The starting design was a helical minibinder of 66 residues that laid its first two helices against the target, a protein from Actinomyces containing a resolvase/invertase-type recombinase catalytic domain.

Target sequence: MPRTTPTKPAIEDGVIIYTHGQHPAEITQQNAALRRYCQAAGLEVVTEFHDLGQRTNGLDMALRAAEDSCVRYLLTTTWPPTALDAEDALSVSEILDHYHTRLVTVDSQPPQEQPDGSTDDGRRQS

Starting binder: NFLSPAEMEEIIDEMVNIIISILRQDPEDAEEYFYAAREELSEDNFRYFIKRLGEKYPEFLRRVLR

A model of the two together, with the target as the first chain:
């Protein structure tokens, strides 16, 4: 009897956080906003990666982590990072689709304690 | 609209966690992040940053300060 084909189950509420920017404070504020969004939406942060300037090592590791963890979402605040042109950005989206990981952008603003884009039970919005 | 000192310290503590995460990605990327933080932060905030970084990862701090 041949072995069953292993299908690694997705982490249903799991996310990978990816931030990128030109300044450390910008990356830090984006990461905090994404973690707040995850907490409000009931999403589990599996891991996080970060790129400053033109670096892409964080993105490369995020793609590897998505393959290994089969998470539901890759969360970021803006897309694409400055280091990627449009063709490279499409290639990353196609790679994530292959891993069944959805790329989601969550806009980040200096907020009044309201998460942006709540997805669950229709929480209060302005 | 101004950050309190405690709120600023929380941001800086998160910057320390992020640079440690970046160090696992690529040590050269972490060095670039450190120098960018030095340029970005005020002298008082940078002093707090290197204090907290030194508490968590003194070997890295020793190399970037040389």
């Amino acid at each position: 009897m041949p072995r069953t084909t292993p299908t690694k189950p997705a982490i249903e509420d799991g996310v990978i956080i990816y931030t990128h920017g030109q300044h450390p404070a910008e990356i830090t504020q984006q990461n905090a906003a994404l973690r707040r969004y995850c907490q409000a939406a009931g999403l589990e942060v599996v891991t996080e990666f970060h790129d400053l300037g033109q670096r892409t090592n964080g993105l490369d590791m995020a793609l590897r982590a998505a393959e290994d963890s089969c998470v539901r979402y890759l969360l970021t605040t803006t897309w694409p990072p400055t280091a990627l042109d449009a063709e490279d950005a499409l290639s990353v989206s196609e790679i994530l689709d292959h891993y069944h990981t959805r790329l989601v952008t969550v806009d980040s603003q200096p907020p009044q304690e309201q998460p942006d884009g709540s997805t669950d039970d229709g929480r209060r919005q302005s | 609209n101004f950050l309190s000192p405690a709120e600023m310290e929380e941001i800086i503590d998160e910057m320390v966690n992020i640079i440690i995460s970046i160090l696992r990605q690529d040590p050269e990327d972490a060095e670039e992040y450190f120098y960018a933080a030095r340029e970005e932060l005020s002298e008082d905030n940078f002093r707090y940053f290197i204090k907290r970084l030194g508490e968590k990862y003194p070997e890295f701090l020793r190399r970037v300060l040389r």

The binder's first helix ran across target Thr28 and on to the strand bearing His50. Its second helix covered target Pro24 and Leu52 and presented two acidic side chains to target Arg55. Nothing was measured in the laboratory: every structure was computed, and every effect was judged from how the predicted interface was rated. Each candidate carried a few swaps in the binder and was compared with the template, the best design up to that point.

The first candidate combined p.Ile11Leu and p.Ala37Val. Binder Ile11 had only grazed target Thr28, while Ala37 rested on target Pro24. With these swaps, binding was predicted to go up, and the candidate became the template. Leu11 now packed against Thr28, Val37 kept the proline contact, and Met15 reached target Ala25, although Tyr33 lost a hydrogen bond to Thr28. Closer nonpolar packing probably explained the gain, but neither swap could be credited alone.

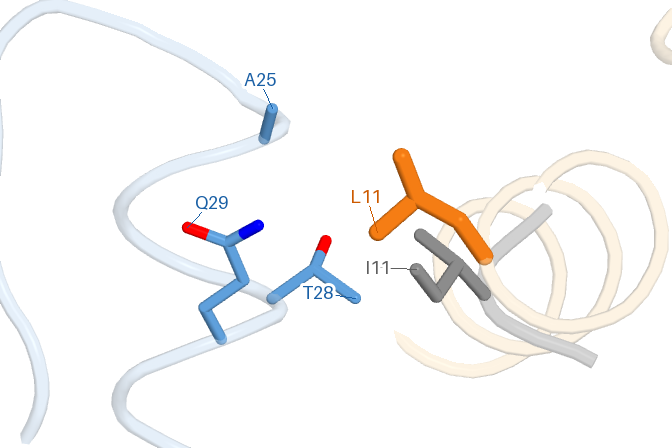
The p.Ile11Leu swap near target Ala25, Thr28 and Gln29, with the old side chain gray, the new one orange and target residues blue. Dashes in these pictures mark polar contacts in a single prediction; some don't hold up in repeat predictions, and the text doesn't count them.

Next came p.Met15Trp and p.Glu32Val. Met15 had lain across target Pro24, Ala25 and Thr28, and Glu32 had formed a salt bridge with target Arg55. In terms of predicted binding, this was a long step backward. Trp15 kept all three neighbors and added a hydrogen bond to Thr28, while Val32 scarcely reached target Leu52 and Arg55. Binder Glu40 also slipped off Ala25, suggesting that the bulky ring disturbed the fit.

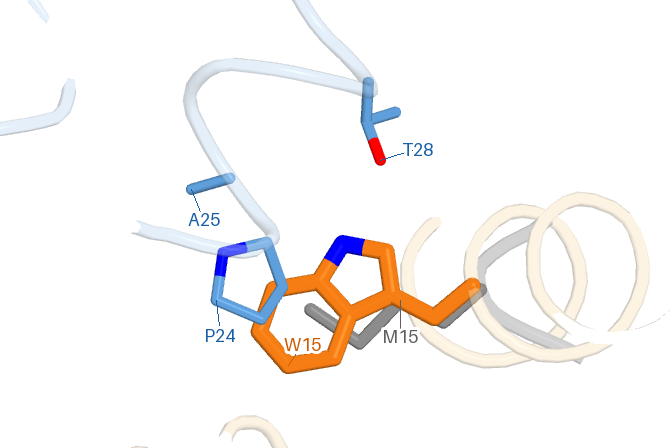
The p.Met15Trp swap beside target Pro24, Ala25 and Thr28, with the old binder overlaid on the new pose.

Another candidate paired p.Met15Ile, on that same patch, with p.Asp26Leu, which removed a loop residue's hydrogen bond to target Asn57. So altered, the binder was expected to bind much worse. No reliable arrangement of the complex emerged. Branched isoleucine may have lacked methionine's flexible reach, or the loop may have needed its polar residue.

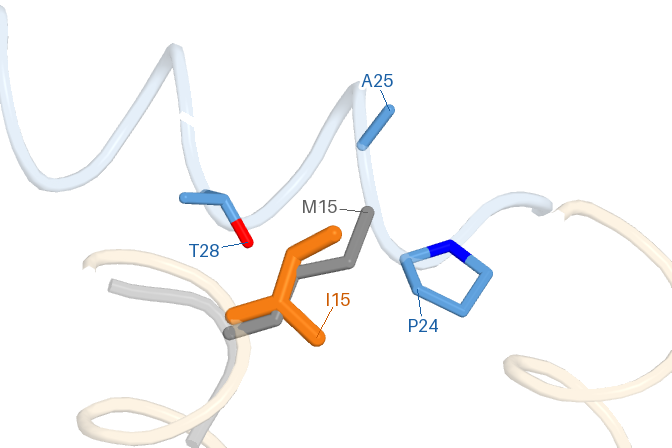
The p.Met15Ile swap overlaid on the template's pose, beside target Pro24, Ala25 and Thr28.

The swaps p.Glu14Asp and p.Ile18Val shortened two side chains. Glu14 had touched target Thr28, and Ile18 had packed against target Ile27, Asn31 and His50. The pair was predicted to benefit binding and was carried forward. Asp14 made only glancing contacts, while Val18 settled against Thr28 and His50. Binder Leu11, Ser21 and Tyr33 gained contacts with target Gln29, Glu48 and Ile27, respectively, so the smaller side chains may have let the helices seat more closely.

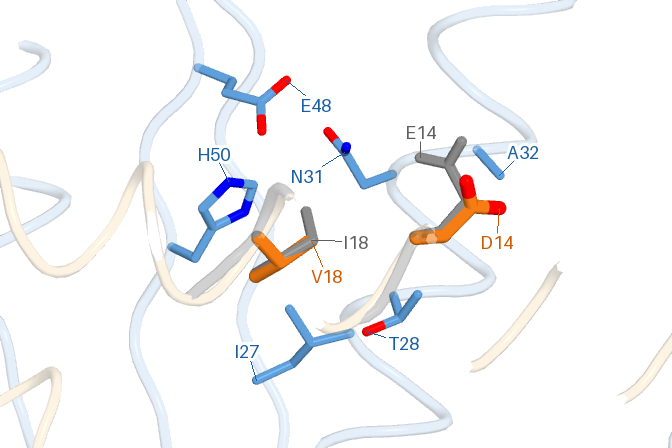
The p.Ile18Val and p.Glu14Asp swaps near target Thr28, Asn31 and His50, with the old binder overlaid on the new pose.

In the second helix, p.Asp29Glu was tried with p.Tyr33Ile. Asp29 had formed a salt bridge with target Arg55 and a hydrogen bond with Asn57. Tyr33 had packed against target Pro24, Ile27 and Leu52 and hydrogen-bonded to Thr28 and the Pro24 backbone. These swaps made the binder a far poorer partner in the prediction, and its position became uncertain. Isoleucine probably could not replace the ring's broad face, and the longer acid may have been misplaced.

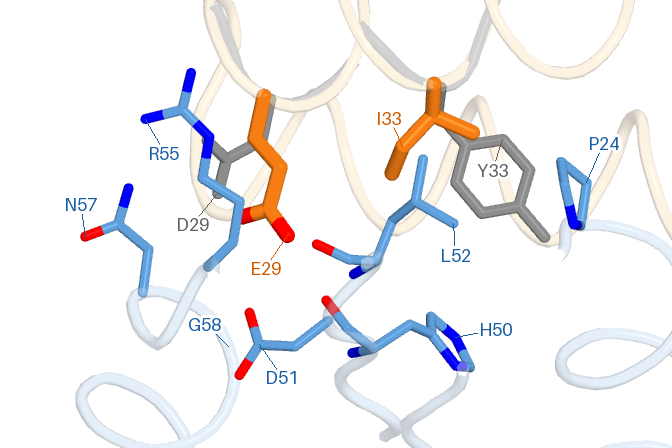
The p.Asp29Glu and p.Tyr33Ile swaps overlaid on the template's pose, near target Pro24, Leu52, Arg55 and Asn57.

A broader candidate carried p.Val18Glu, p.Gln25Asp, p.Tyr33Met and p.Glu40Arg. Besides the packing of Val18 and Tyr33, it altered Gln25, which touched target Phe49 and Met61, and Glu40, which lay on target Pro24 and Ala25. Those two also hydrogen-bonded to the target backbone, at His50 and Ala25 respectively. Predicted binding fell steeply, with no dependable placement of the binder. Burying a charge at position 18 was one plausible cost among several.

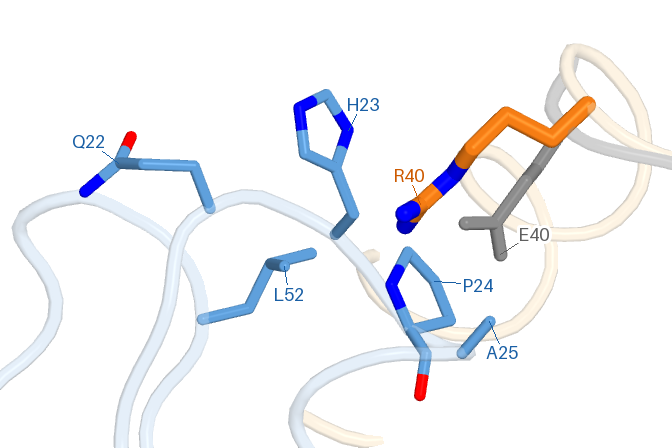
The p.Glu40Arg swap overlaid on the template's pose, near target His23, Pro24 and Ala25.

The swaps p.Met15Tyr and p.Ser21His put rings into the first helix. Met15 had covered target Pro24, Ala25 and Thr28, and Ser21 had hydrogen-bonded to the backbone of target Glu48. For modelled binding, this was a major setback. Both rings kept the old neighbors, but His21 lacked the hydrogen bond, and binder Leu11 lost target Thr28 and Gln29. The extra bulk may have levered the helix away.

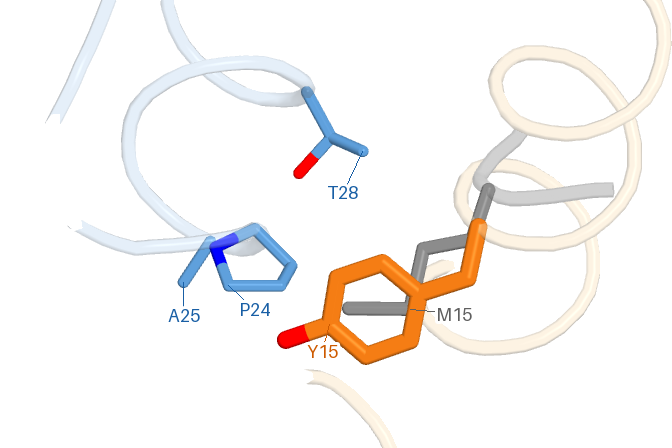
The p.Met15Tyr swap beside target Pro24, Ala25 and Thr28.

The following candidate brought together p.Asp14Glu, p.Tyr33Phe, p.Glu43Pro and p.Tyr57Glu. Asp14 had brushed the target, Tyr33 had both packed and hydrogen-bonded around target Pro24, and binder positions 43 and 57 had no consistent contact. The resulting binder was predicted to bind better and became the template. Phe33 packed against target Pro24 and Leu52, showing that the hydroxyl was dispensable here, while Glu14 remained peripheral. Pro43 and Glu57 stayed off the interface, and the contacts did not reveal which swap helped.

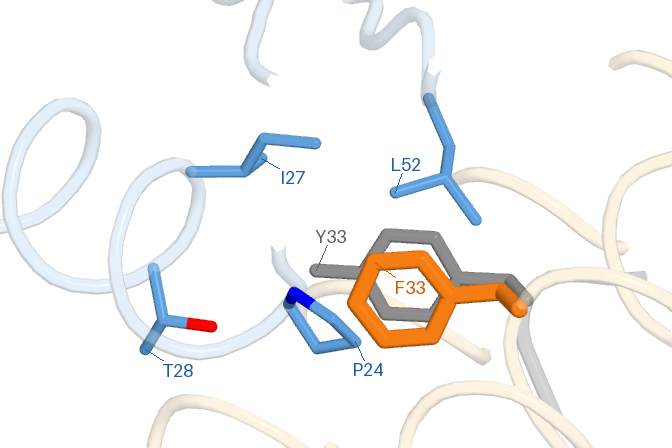
The p.Tyr33Phe swap among target Pro24, Ile27, Thr28 and Leu52.

Then came p.Leu11Ile, p.Glu14Arg, p.Glu32Gln and p.Phe33Leu. Leu11 had packed against target Thr28 and Gln29, Glu14 had skimmed Thr28 and Asn31, Glu32 had paired with Arg55, and Phe33 had bridged Pro24 and Leu52. The set was predicted to be highly detrimental to binding, and no convincing complex formed. Loss of the aromatic ring was a reasonable suspect, although two charges changed as well.

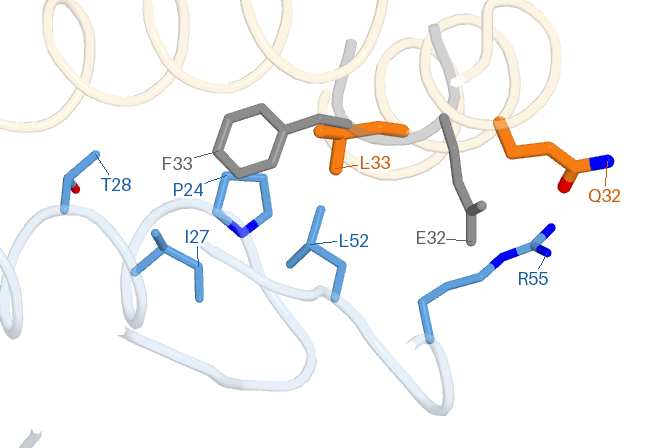
The p.Phe33Leu and p.Glu32Gln swaps near target Pro24, Leu52 and Arg55.

The swaps p.Glu32Asp, p.Phe33Tyr, p.Ala36Gly and p.Glu40Leu all fell in the second helix. Glu32 had engaged target Arg55, the other three had surrounded target Pro24, and Glu40 had also bonded to the Ala25 backbone. The computation made this a much weaker binder, without a trustworthy pose. Tyrosine had served in earlier templates, so suspicion fell elsewhere: glycine tends to loosen a helix, and leucine could not supply Glu40's hydrogen bond.

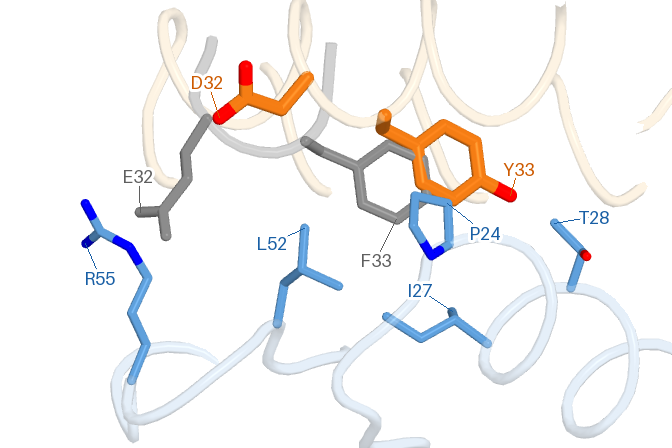
The p.Phe33Tyr and p.Glu32Asp swaps near target Pro24, Leu52 and Arg55.

Two previously used residues returned with p.Glu14Asp and p.Val37Ala. Glu14 had lightly touched target Thr28 and Asn31, and Val37 had rested on target Pro24. Predicted binding stayed about flat, and the template was retained. Asp14 remained marginal and Ala37 still met the proline, though binder Glu40 lost its contact there. Both positions appeared tolerant of this small reduction in size.

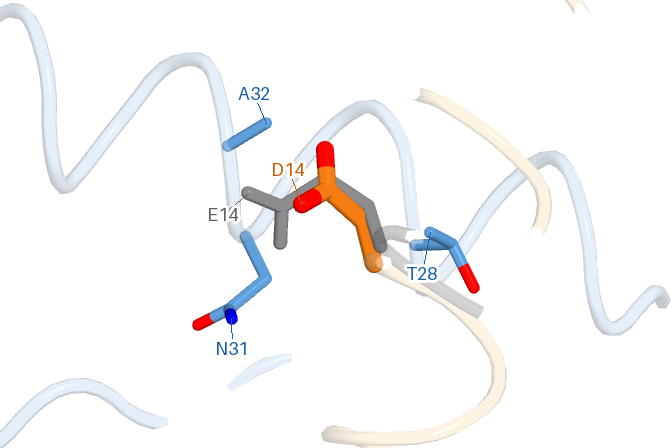
The p.Glu14Asp swap near target Thr28, Asn31 and Ala32.

A further candidate joined p.Met15Asn to p.Glu32Lys, replacing the cover over target Pro24, Ala25 and Thr28 and the acid paired with target Arg55. In predicted binding, it fell far behind the template. Asn15 reached only Thr28, Lys32 placed a positive charge near Arg55, and binder Glu40 lost its hold on Ala25. The short, polar asparagine probably left the nonpolar patch poorly covered.

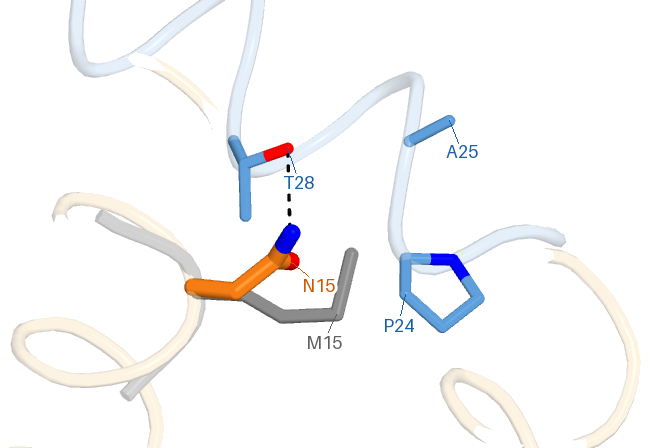
The p.Met15Asn swap beside target Pro24, Ala25 and Thr28.

The swap p.Val18Thr was accompanied by p.Ile50Met, p.Lys51Arg and p.Lys56Arg. Val18 had packed against target Thr28, Asn31 and His50, whereas the other three sat in the third helix without lasting target contacts. This binder was expected to bind worse. Thr18 retained only His50, and binder Ser21 lost its hydrogen bond to target Glu48. Threonine resembles valine in shape, so its polarity may have been the cost, though the distant swaps could have contributed.

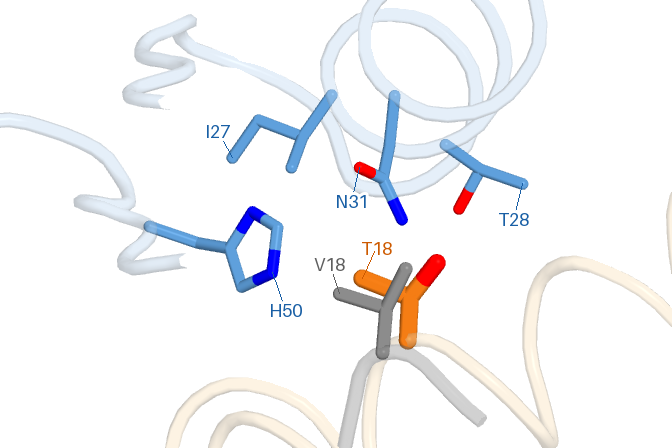
The p.Val18Thr swap among target Ile27, Thr28, Asn31 and His50.

The adjacent swaps p.Glu32Lys and p.Phe33His changed the partner of target Arg55 and the ring between target Pro24 and Leu52. They were computed to harm binding severely, and the binder found no secure position. Histidine, although aromatic, is smaller and more polar than phenylalanine and probably suited these nonpolar neighbors poorly. The charge reversal's share was unknown.

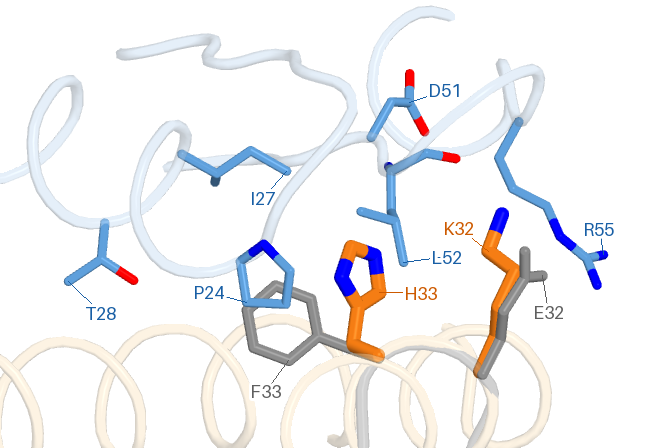
The p.Glu32Lys and p.Phe33His swaps overlaid on the template's pose, near target Pro24, Leu52 and Arg55.

With p.Met15Leu and p.Phe33Asn, a candidate replaced two residues that met target Pro24, one from each helix. It was a far poorer binder in the model, which could not place it with confidence. Asparagine removed much of the nonpolar surface at position 33, so the seemingly mild leucine swap could not be judged separately.

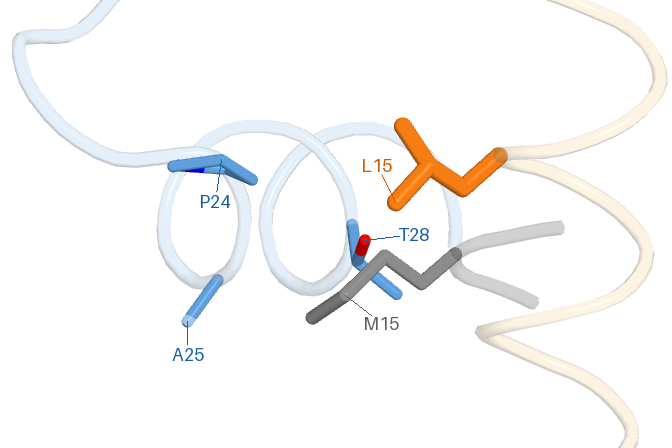
The p.Met15Leu swap beside target Pro24, Ala25 and Thr28.

The pair p.Leu11Met and p.Glu32Arg altered the packing on target Thr28 and Gln29 and the salt bridge to target Arg55. Binding was predicted to remain about level, so the template stood. Met11 packed against target Ala25 and Thr28, and Arg32 lay against Arg55 despite their like charges. The salt bridge from position 32 was therefore not essential in this setting, perhaps because binder Asp29 supplied another. Its loss alone seemed unlikely to explain the earlier declines.

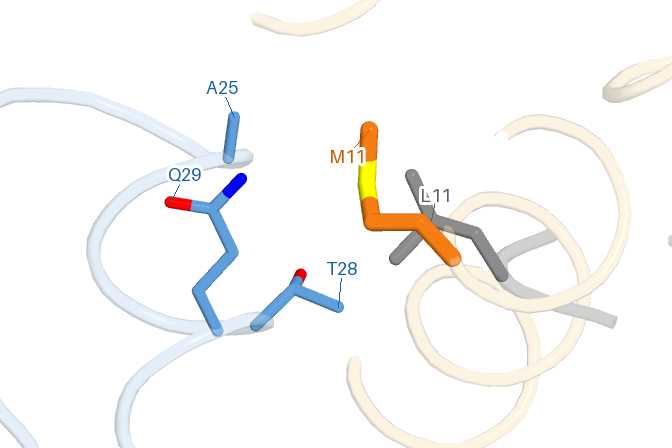
The p.Leu11Met swap near target Ala25, Thr28 and Gln29.

Another set comprised p.Ser21Tyr, p.Asp29Tyr, p.Glu32Gln and p.Glu40Phe. Ser21 and Glu40 had hydrogen-bonded to the target backbone at Glu48 and Ala25, and both Asp29 and Glu32 had paired with target Arg55. For predicted binding, this was a large step backward. Tyr21 kept its hydrogen bond, and Tyr29 packed against target His50, Leu52 and Arg55 and bonded to the Leu52 backbone. However, both salt bridges vanished, as did the backbone hydrogen bonds made from binder positions 25 and 40. The new packing apparently could not repay those losses.

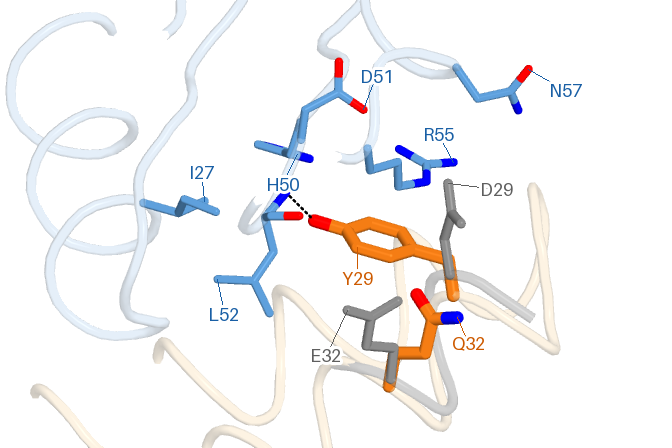
The p.Asp29Tyr and p.Glu32Gln swaps near target His50, Asp51, Leu52 and Arg55.

The best design overall was thus the template carrying p.Ile11Leu, p.Ile18Val, p.Tyr33Phe, p.Ala37Val, p.Glu43Pro and p.Tyr57Glu, with position 14 restored to glutamate. Its interface was modelled with confidence, and it was predicted to bind far better than the starting design.

Final binder: NFLSPAEMEELIDEMVNVIISILRQDPEDAEEFFYAVREELSPDNFRYFIKRLGEKEPEFLRRVLR

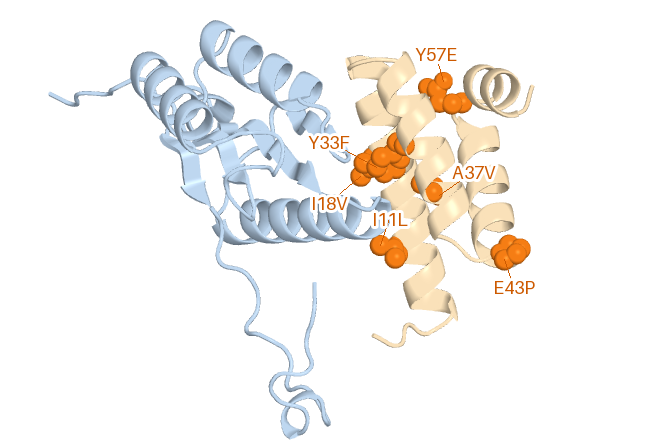
The whole final complex, with the target pale blue, the binder pale orange and side chains that differ from the start shown as orange spheres.

The predictions favored a close nonpolar fit around target Pro24, Thr28, His50 and Leu52. On the binder, this meant methionine at position 15, phenylalanine or tyrosine at 33, a compact nonpolar residue such as valine at 18, and leucine or methionine at 11. Ala36 and either valine or alanine at 37 completed the cover over Pro24, and Ile22 rested on His50. Around this core, the favored designs kept Ser21, Gln25 and Glu40 hydrogen-bonded to the target backbone and Asp29 paired with target Arg55. Position 14 accepted either acid, and position 32 accepted arginine as well as glutamate.

Because swaps always came in groups, the warnings were inferences from recurring patterns. The predictions argued against replacing Met15, putting a polar or charged residue at 18, giving up the six-membered aromatic ring at 33, or trading the polar contacts at the rim for bulk.